The target is a (2Fe-2S)-binding protein from the Parcubacteria group, or possibly one domain of it: MSKQLNIPIGDISIGKKKRFEISGKKITVYHLQDGWFALDDECTHKGASLVQGVIIDDHIIECPRHGARFDIKTGKVLALPATHPLKTYKVLVEGDEVVVMIEDDECCGGSGAQDGCCGGQCGCGKNGH

The starting binder was a nanobody of 125 residues: EVQLQASGGGFVQPGGSLRLSCAASGYISSIHMIGWFRQAPGKEREFVSAIEIGGLRVTYYADSVKGRFTISRDNSKNTVYLQMNSLRAEDTATYYCAPKRSSNDYFSEKDFAYWGQGTQVTVSS

A model of the two together, with the target as the first chain:
Amino acid sequence: MSKQLNIPIGDISIGKKKRFEISGKKITVYHLQDGWFALDDECTHKGASLVQGVIIDDHIIECPRHGARFDIKTGKVLALPATHPLKTYKVLVEGDEVVVMIEDDECCGGSGAQDGCCGGQCGCGKNGH
Amino acid sequence: EVQLQASGGGFVQPGGSLRLSCAASGYISSIHMIGWFRQAPGKEREFVSAIEIGGLRVTYYADSVKGRFTISRDNSKNTVYLQMNSLRAEDTATYYCAPKRSSNDYFSEKDFAYWGQGTQVTVSS
């Protein structure tokens, strides 16, 4: 099953970001010069809201609380104190809308799902369980 | 009590399009989302698509219809639409719309209530 957040393309100007809360998930959508990207809003260090942070060099988001940095396009950590990457969400542009593909972190839906919950618990790799 | 009326079904050739409507009346502020289900003869009723009634435009699609069907809502008319494109013979079914009050992430038939009359969609050459 596919869950989608549909955003009018004009709601977020280039260089800007906007947070959305969907079913308890907090997601920040970024409109960068070369495309649209979506990441979890909560910094993996202490849960600070990344929408309140600063976009640096059109590809880095800096956490406002302790200065952790992440690559917006990949979610990878670029600077301490964060040590875990942000979850990323697939983003499509369809007509006048930006479509963020939100999947529940069910193991059968993810390419990174282990055998295990499909062979383990459905909390296998579930963040924010 | 909320009441939902499904309409817009019909006969269409494979590859064709139809637009279904689900008109809501009554106490619609009590529902979280409106969903579409379908039932072919001899089969269980299955989830097709849903849209949240709140401010954000959050939509849900079964894998079998993703990319072909689009759900939308007209806020001024309390009406939900299901645009069905690239229709196939396996889309032939009675289509039902139903409300869901719970915000849980379950989309089985039992998570929706107040099933009314459906609208028939027939895809055949």

The site covered the target's N-terminal residues M1 to N6, with F20 to S23 and E97 nearby. Binder residues R57, T59 and Y61, numbered sequentially along the chain, formed backbone hydrogen bonds with target N6, Q4 and S2, pairing like neighbouring strands of a sheet. Binder F47, Y60 and F107 lay against target M1. All structures and outcomes here were computed by a model, and none was measured experimentally.

The first variant combined L56H in CDR2 with D105F in CDR3, and predicted binding was greatly reduced. L56 had rested against target L5 and F20, while D105 only grazed target K3 and S23. The model could not place the variant reliably. Histidine may suit that hydrophobic patch poorly, and phenylalanine offers nothing to a lysine's charge.

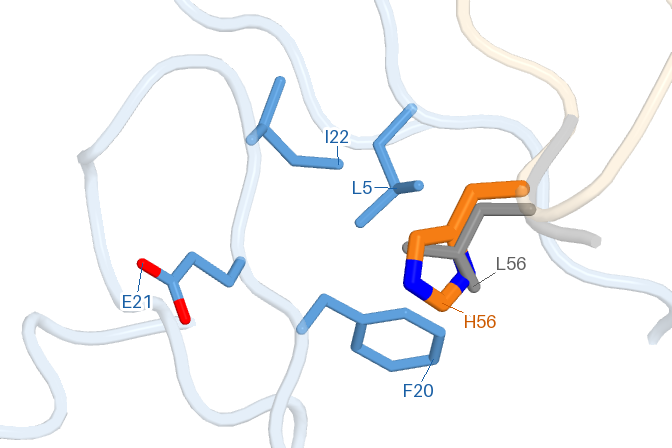
L56H beside target L5, F20, E21 and I22, with the old side chain gray, the new one orange and target residues blue. Each close-up shows one of several predicted models, with close polar atoms joined by dashes; the discussion ignores those that don't recur across predictions.

With R57F and F107I, predicted affinity fell steeply. R57, in CDR2, had formed a salt bridge with target E97, and F107, in CDR3, had covered target M1. No dependable complex emerged, so the cost could not be assigned to either the bulky ring at 57 or the smaller side chain at 107.

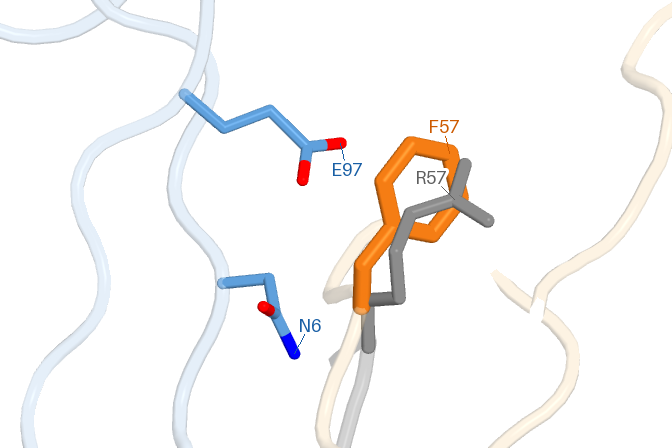
R57F with target N6 and E97.

Next came I53M and T59I, both in CDR2, and predicted binding was improved. Position 53 had no lasting contact before or after. I59 kept the backbone bond to target Q4 and exchanged threonine's hydrogen bond to target N6 for close contact with both Q4 and N6, while R57 lost a hydrogen bond to N6. Even polar side chains have carbon stems that an isoleucine can cover, which may explain the gain. Both changes were kept.

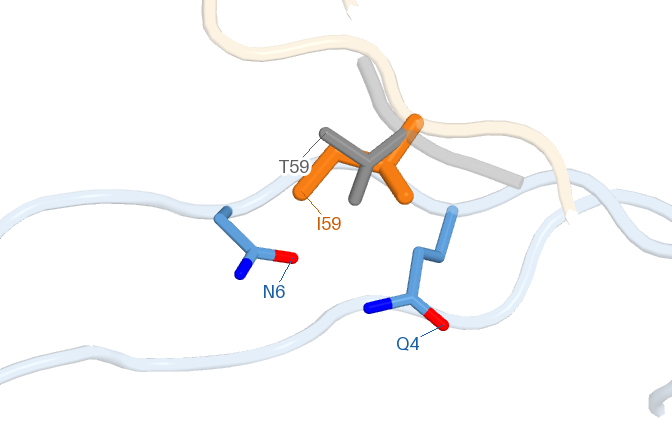
T59I with target Q4 and N6.

When R57I and D105E were added, predicted affinity rose. I57 gave up the salt bridge to target E97 but still paired with and leaned against target N6. Glutamate reaches one carbon farther than aspartate, and E105 gained a salt bridge to target K3 and a hydrogen bond to target S23. Either change could have helped, since β-branched residues such as isoleucine also favor strands. This became the best design so far.

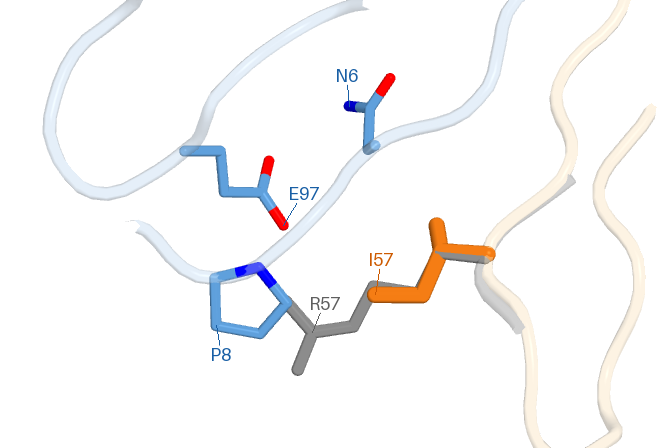
R57I with target N6, P8 and E97.

V58E with F107I sharply reduced predicted binding and left the binding mode uncertain. V58, in CDR2, had nestled against target K3 and I22, where a partly buried carboxylate would probably be costly despite the nearby lysine. The ring over target M1 was removed as well.

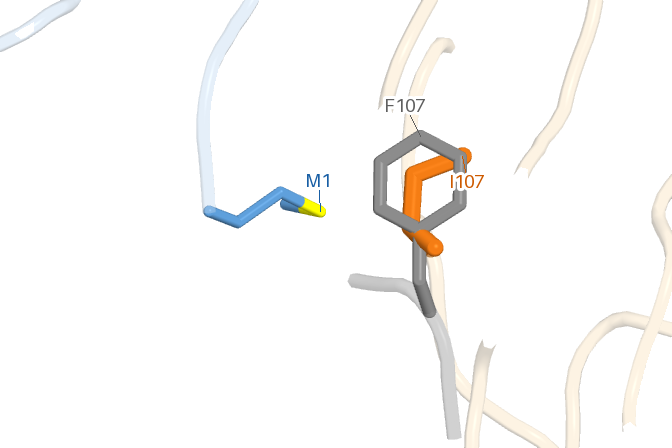
F107I near target M1, with the variant laid onto the earlier design's pose.

A variant carrying G55P in CDR2 and S103K, Y106D and D111E in CDR3 improved predicted binding. None of these positions held a persistent contact with the target, before or after, so the contacts do not explain the result. Proline might have stiffened the loop leading into the paired strand. All four changes were carried forward.

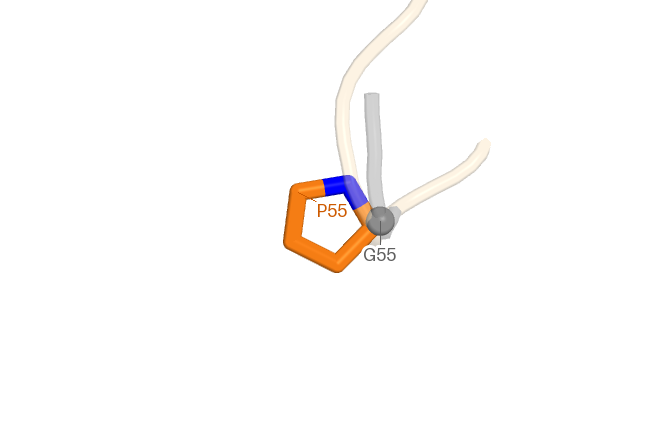
G55P, with no target residue close enough to be drawn.

Predicted affinity dropped heavily with I57N and V58L, and the model found no arrangement it trusted. The original residues had touched target N6, K3 and I22. Both replacements lack β-branching, which may have weakened the strand, and leucine might also have crowded target I22.

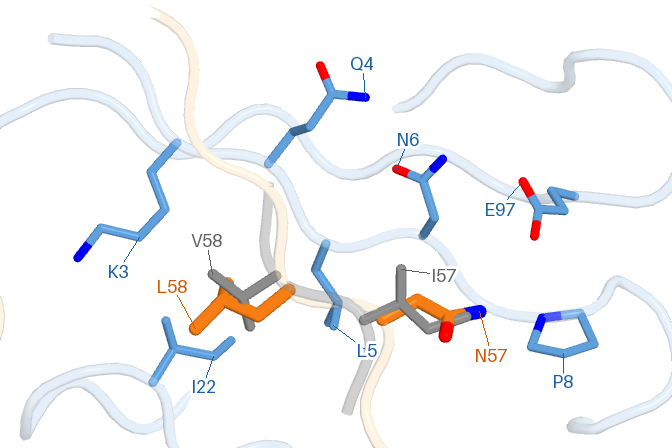
I57N and V58L with target K3, Q4, L5, N6, P8, I22 and E97.

The changes L56W, V58I, I59F and F107Y together caused a large fall in predicted affinity. Each enlarged a side chain already touching the target, at F20, at K3 and I22, at Q4 and at M1 respectively. Crowding is a plausible cause, though the modelled complex was too uncertain to show it.

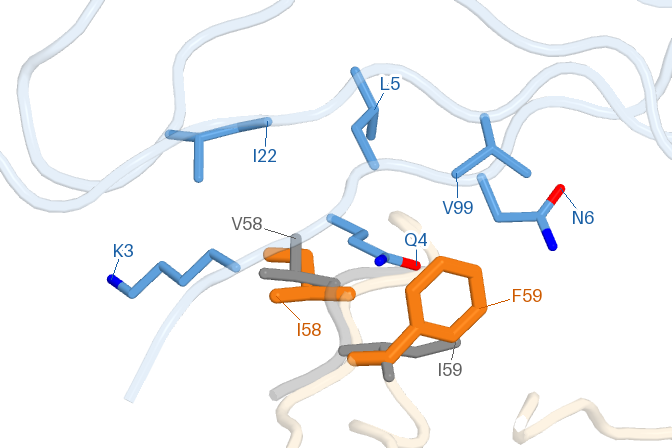
I59F and V58I with target K3, Q4, L5, N6, I22 and V99.

For L56Q with I57S, predicted binding was strongly reduced. Q56 still touched target F20 and added a hydrogen bond to the backbone of target E21, and I59 picked up contact with target N6. S57 kept its backbone pairing but no longer lay against N6. The new hydrogen bond apparently could not repay the loss of two hydrophobic side chains.

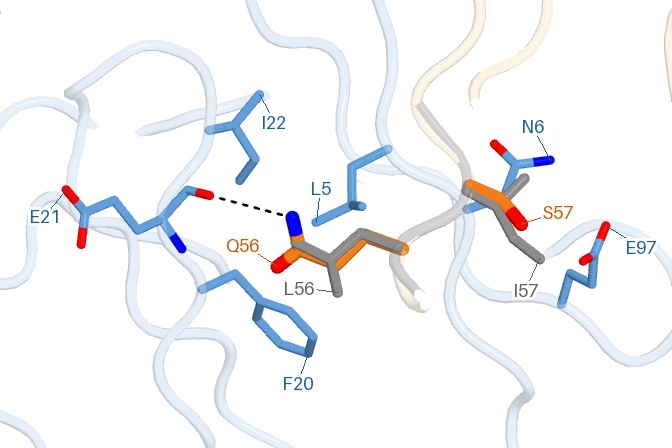
L56Q and I57S with target L5, N6, F20, E21, I22 and E97.

Combining I57T, I59F, E105H and F107W lowered predicted affinity a great deal, and no reliable structure resulted. The variant removed both isoleucines lying over target N6 and Q4 and enlarged the ring at target M1. It also took away the charge that paired with target K3, although E105 had the drawback of sitting near the like-charged target D104.

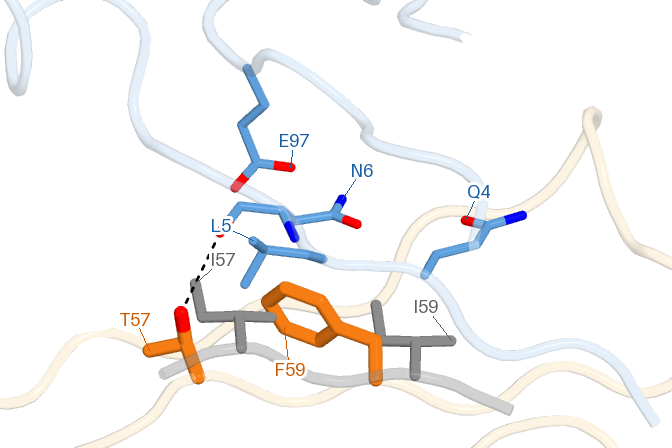
I59F and I57T with target Q4, L5, N6 and E97.

Another variant held I59T, S102N, E105D and F107V, and its predicted binding was reduced. T59 regained the hydrogen bond to target N6 but stopped covering target Q4, and I57 gained a hydrogen bond to N6. D105 kept the salt bridge to target K3 while losing target S23. V107 still reached target M1, and position 102 remained out of contact. The losses at Q4 and S23 may have outweighed the added bonds.

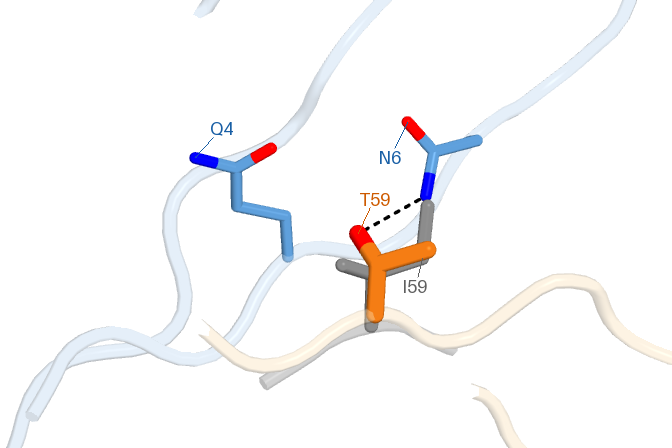
I59T with target Q4 and N6.

I57R, I59T, N104S and E111D brought a steep fall in predicted affinity. Binder positions 104 and 111 made no stable contacts. R57 and T59 restored the salt bridge to target E97 and hydrogen bonds to target N6, at the expense of the isoleucines' snug fit against N6 and Q4. Since E105 was still present, this suggests that the earlier gains owed something to the isoleucines.

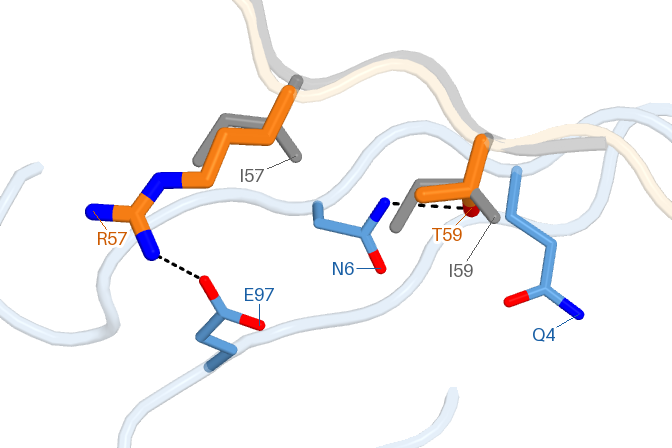
I57R and I59T with target Q4, N6 and E97.

Predicted binding was reduced by I59L with E105T. L59 made the same contacts with target Q4 as isoleucine had, and binder Y60 gained contact with target M1. The short, neutral T105 lost both target K3 and S23. That seems the likelier cause, even with the repulsion from target D104 gone.

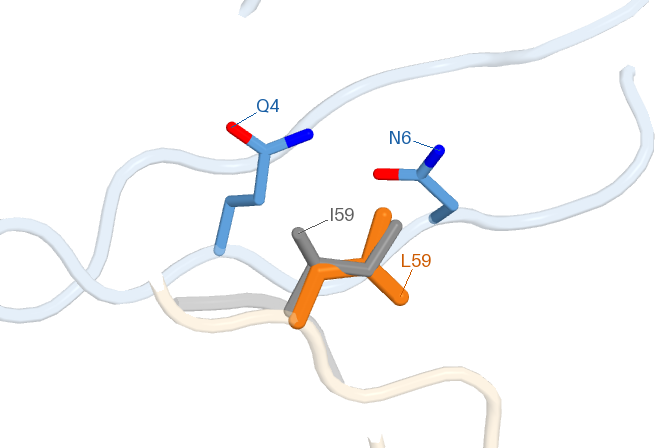
I59L with target Q4 and N6.

With I28T in CDR1, I59T, and R101F and S102G in CDR3, predicted affinity fell. Of these positions, only 59 touched the target. Once more, threonine traded coverage of target Q4 for a hydrogen bond to target N6, and I57 added a bond to N6. This fits a preference for isoleucine, although the other changes could have altered the loops.

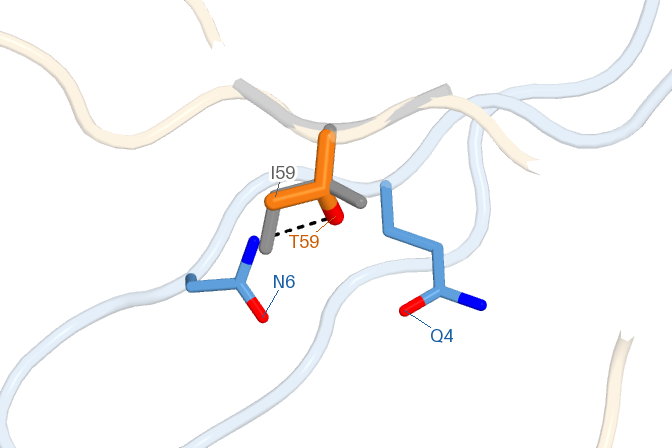
I59T with target Q4 and N6.

The pair I57N and E105D greatly reduced predicted binding. N57 retained the backbone pairing and side-chain contact with target N6, and binder Y60 gained contact with target M1, but D105 lost its hold on target K3 and S23. Aspartate had reached K3 in an earlier variant, so it appears to be of borderline length. Asparagine's weaker strand preference may have added to the cost.

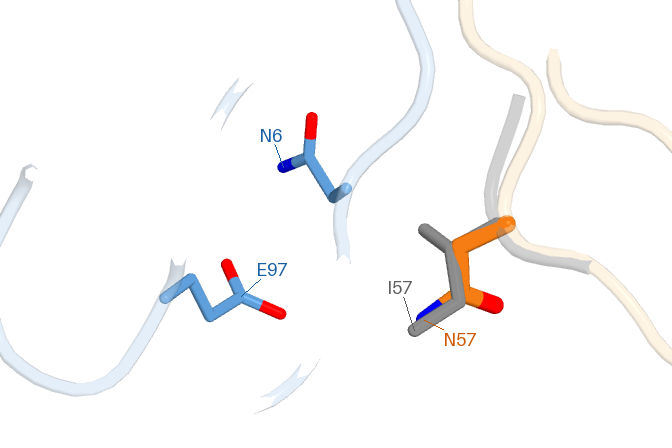
I57N with target N6 and E97.

With L56P, I59F, E105M and F107I, predicted affinity fell sharply and the binder could not be positioned with confidence. These changes disturbed the contacts with target F20, Q4, K3, S23 and M1 all at once. Proline may have bent the start of the paired strand, and methionine cannot form a salt bridge.

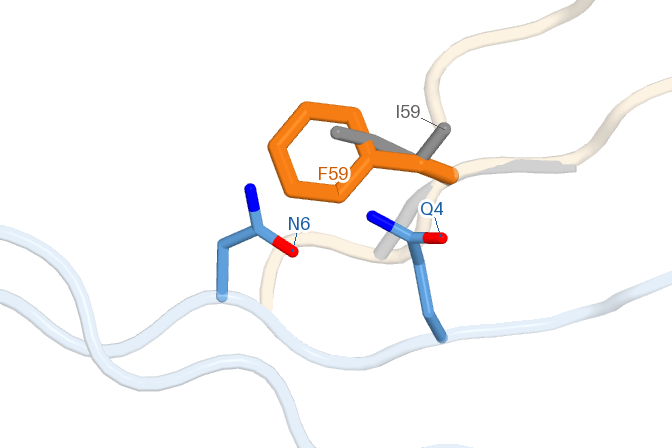
I59F near target Q4 and N6, with the variant laid onto the earlier design's pose.

The best design overall carried I53M, G55P, R57I, T59I, S103K, D105E, Y106D and D111E. Its predicted binding was greatly improved over the start, and its interface was modelled with confidence: EVQLQASGGGFVQPGGSLRLSCAASGYISSIHMIGWFRQAPGKEREFVSAIEMGPLIVIYYADSVKGRFTISRDNSKNTVYLQMNSLRAEDTATYYCAPKRSKNEDFSEKEFAYWGQGTQVTVSS

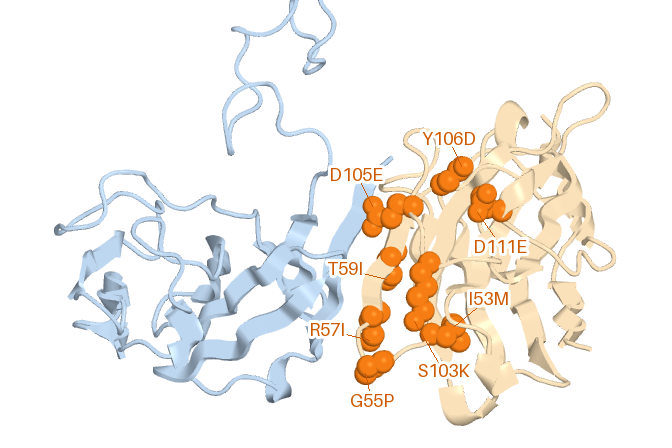
The final complex, with the target pale blue, the binder pale orange and side chains that differ from the start as orange spheres.

For this target, the predictions favor a binder whose backbone at 57, 59 and 61 pairs with target N6, Q4 and S2, with compact hydrophobic side chains along CDR2: leucine at 56 against target F20, isoleucine at 57 and 59 over target N6 and Q4, and valine at 58 against target K3 and I22. They favor glutamate at 105, long enough to reach both target K3 and S23, and phenylalanine at 107 joining binder F47 around target M1. The framework contacts from Y60, Y61, D63 and K66 were retained but never varied.

The predictions argue against bulky rings, proline or polar replacements at 56 to 59, even where these add a hydrogen bond or salt bridge, and against a shorter or neutral residue at 105. Because every variant carried several changes, these preferences are inferred from combinations, and the contribution of any single residue remains uncertain.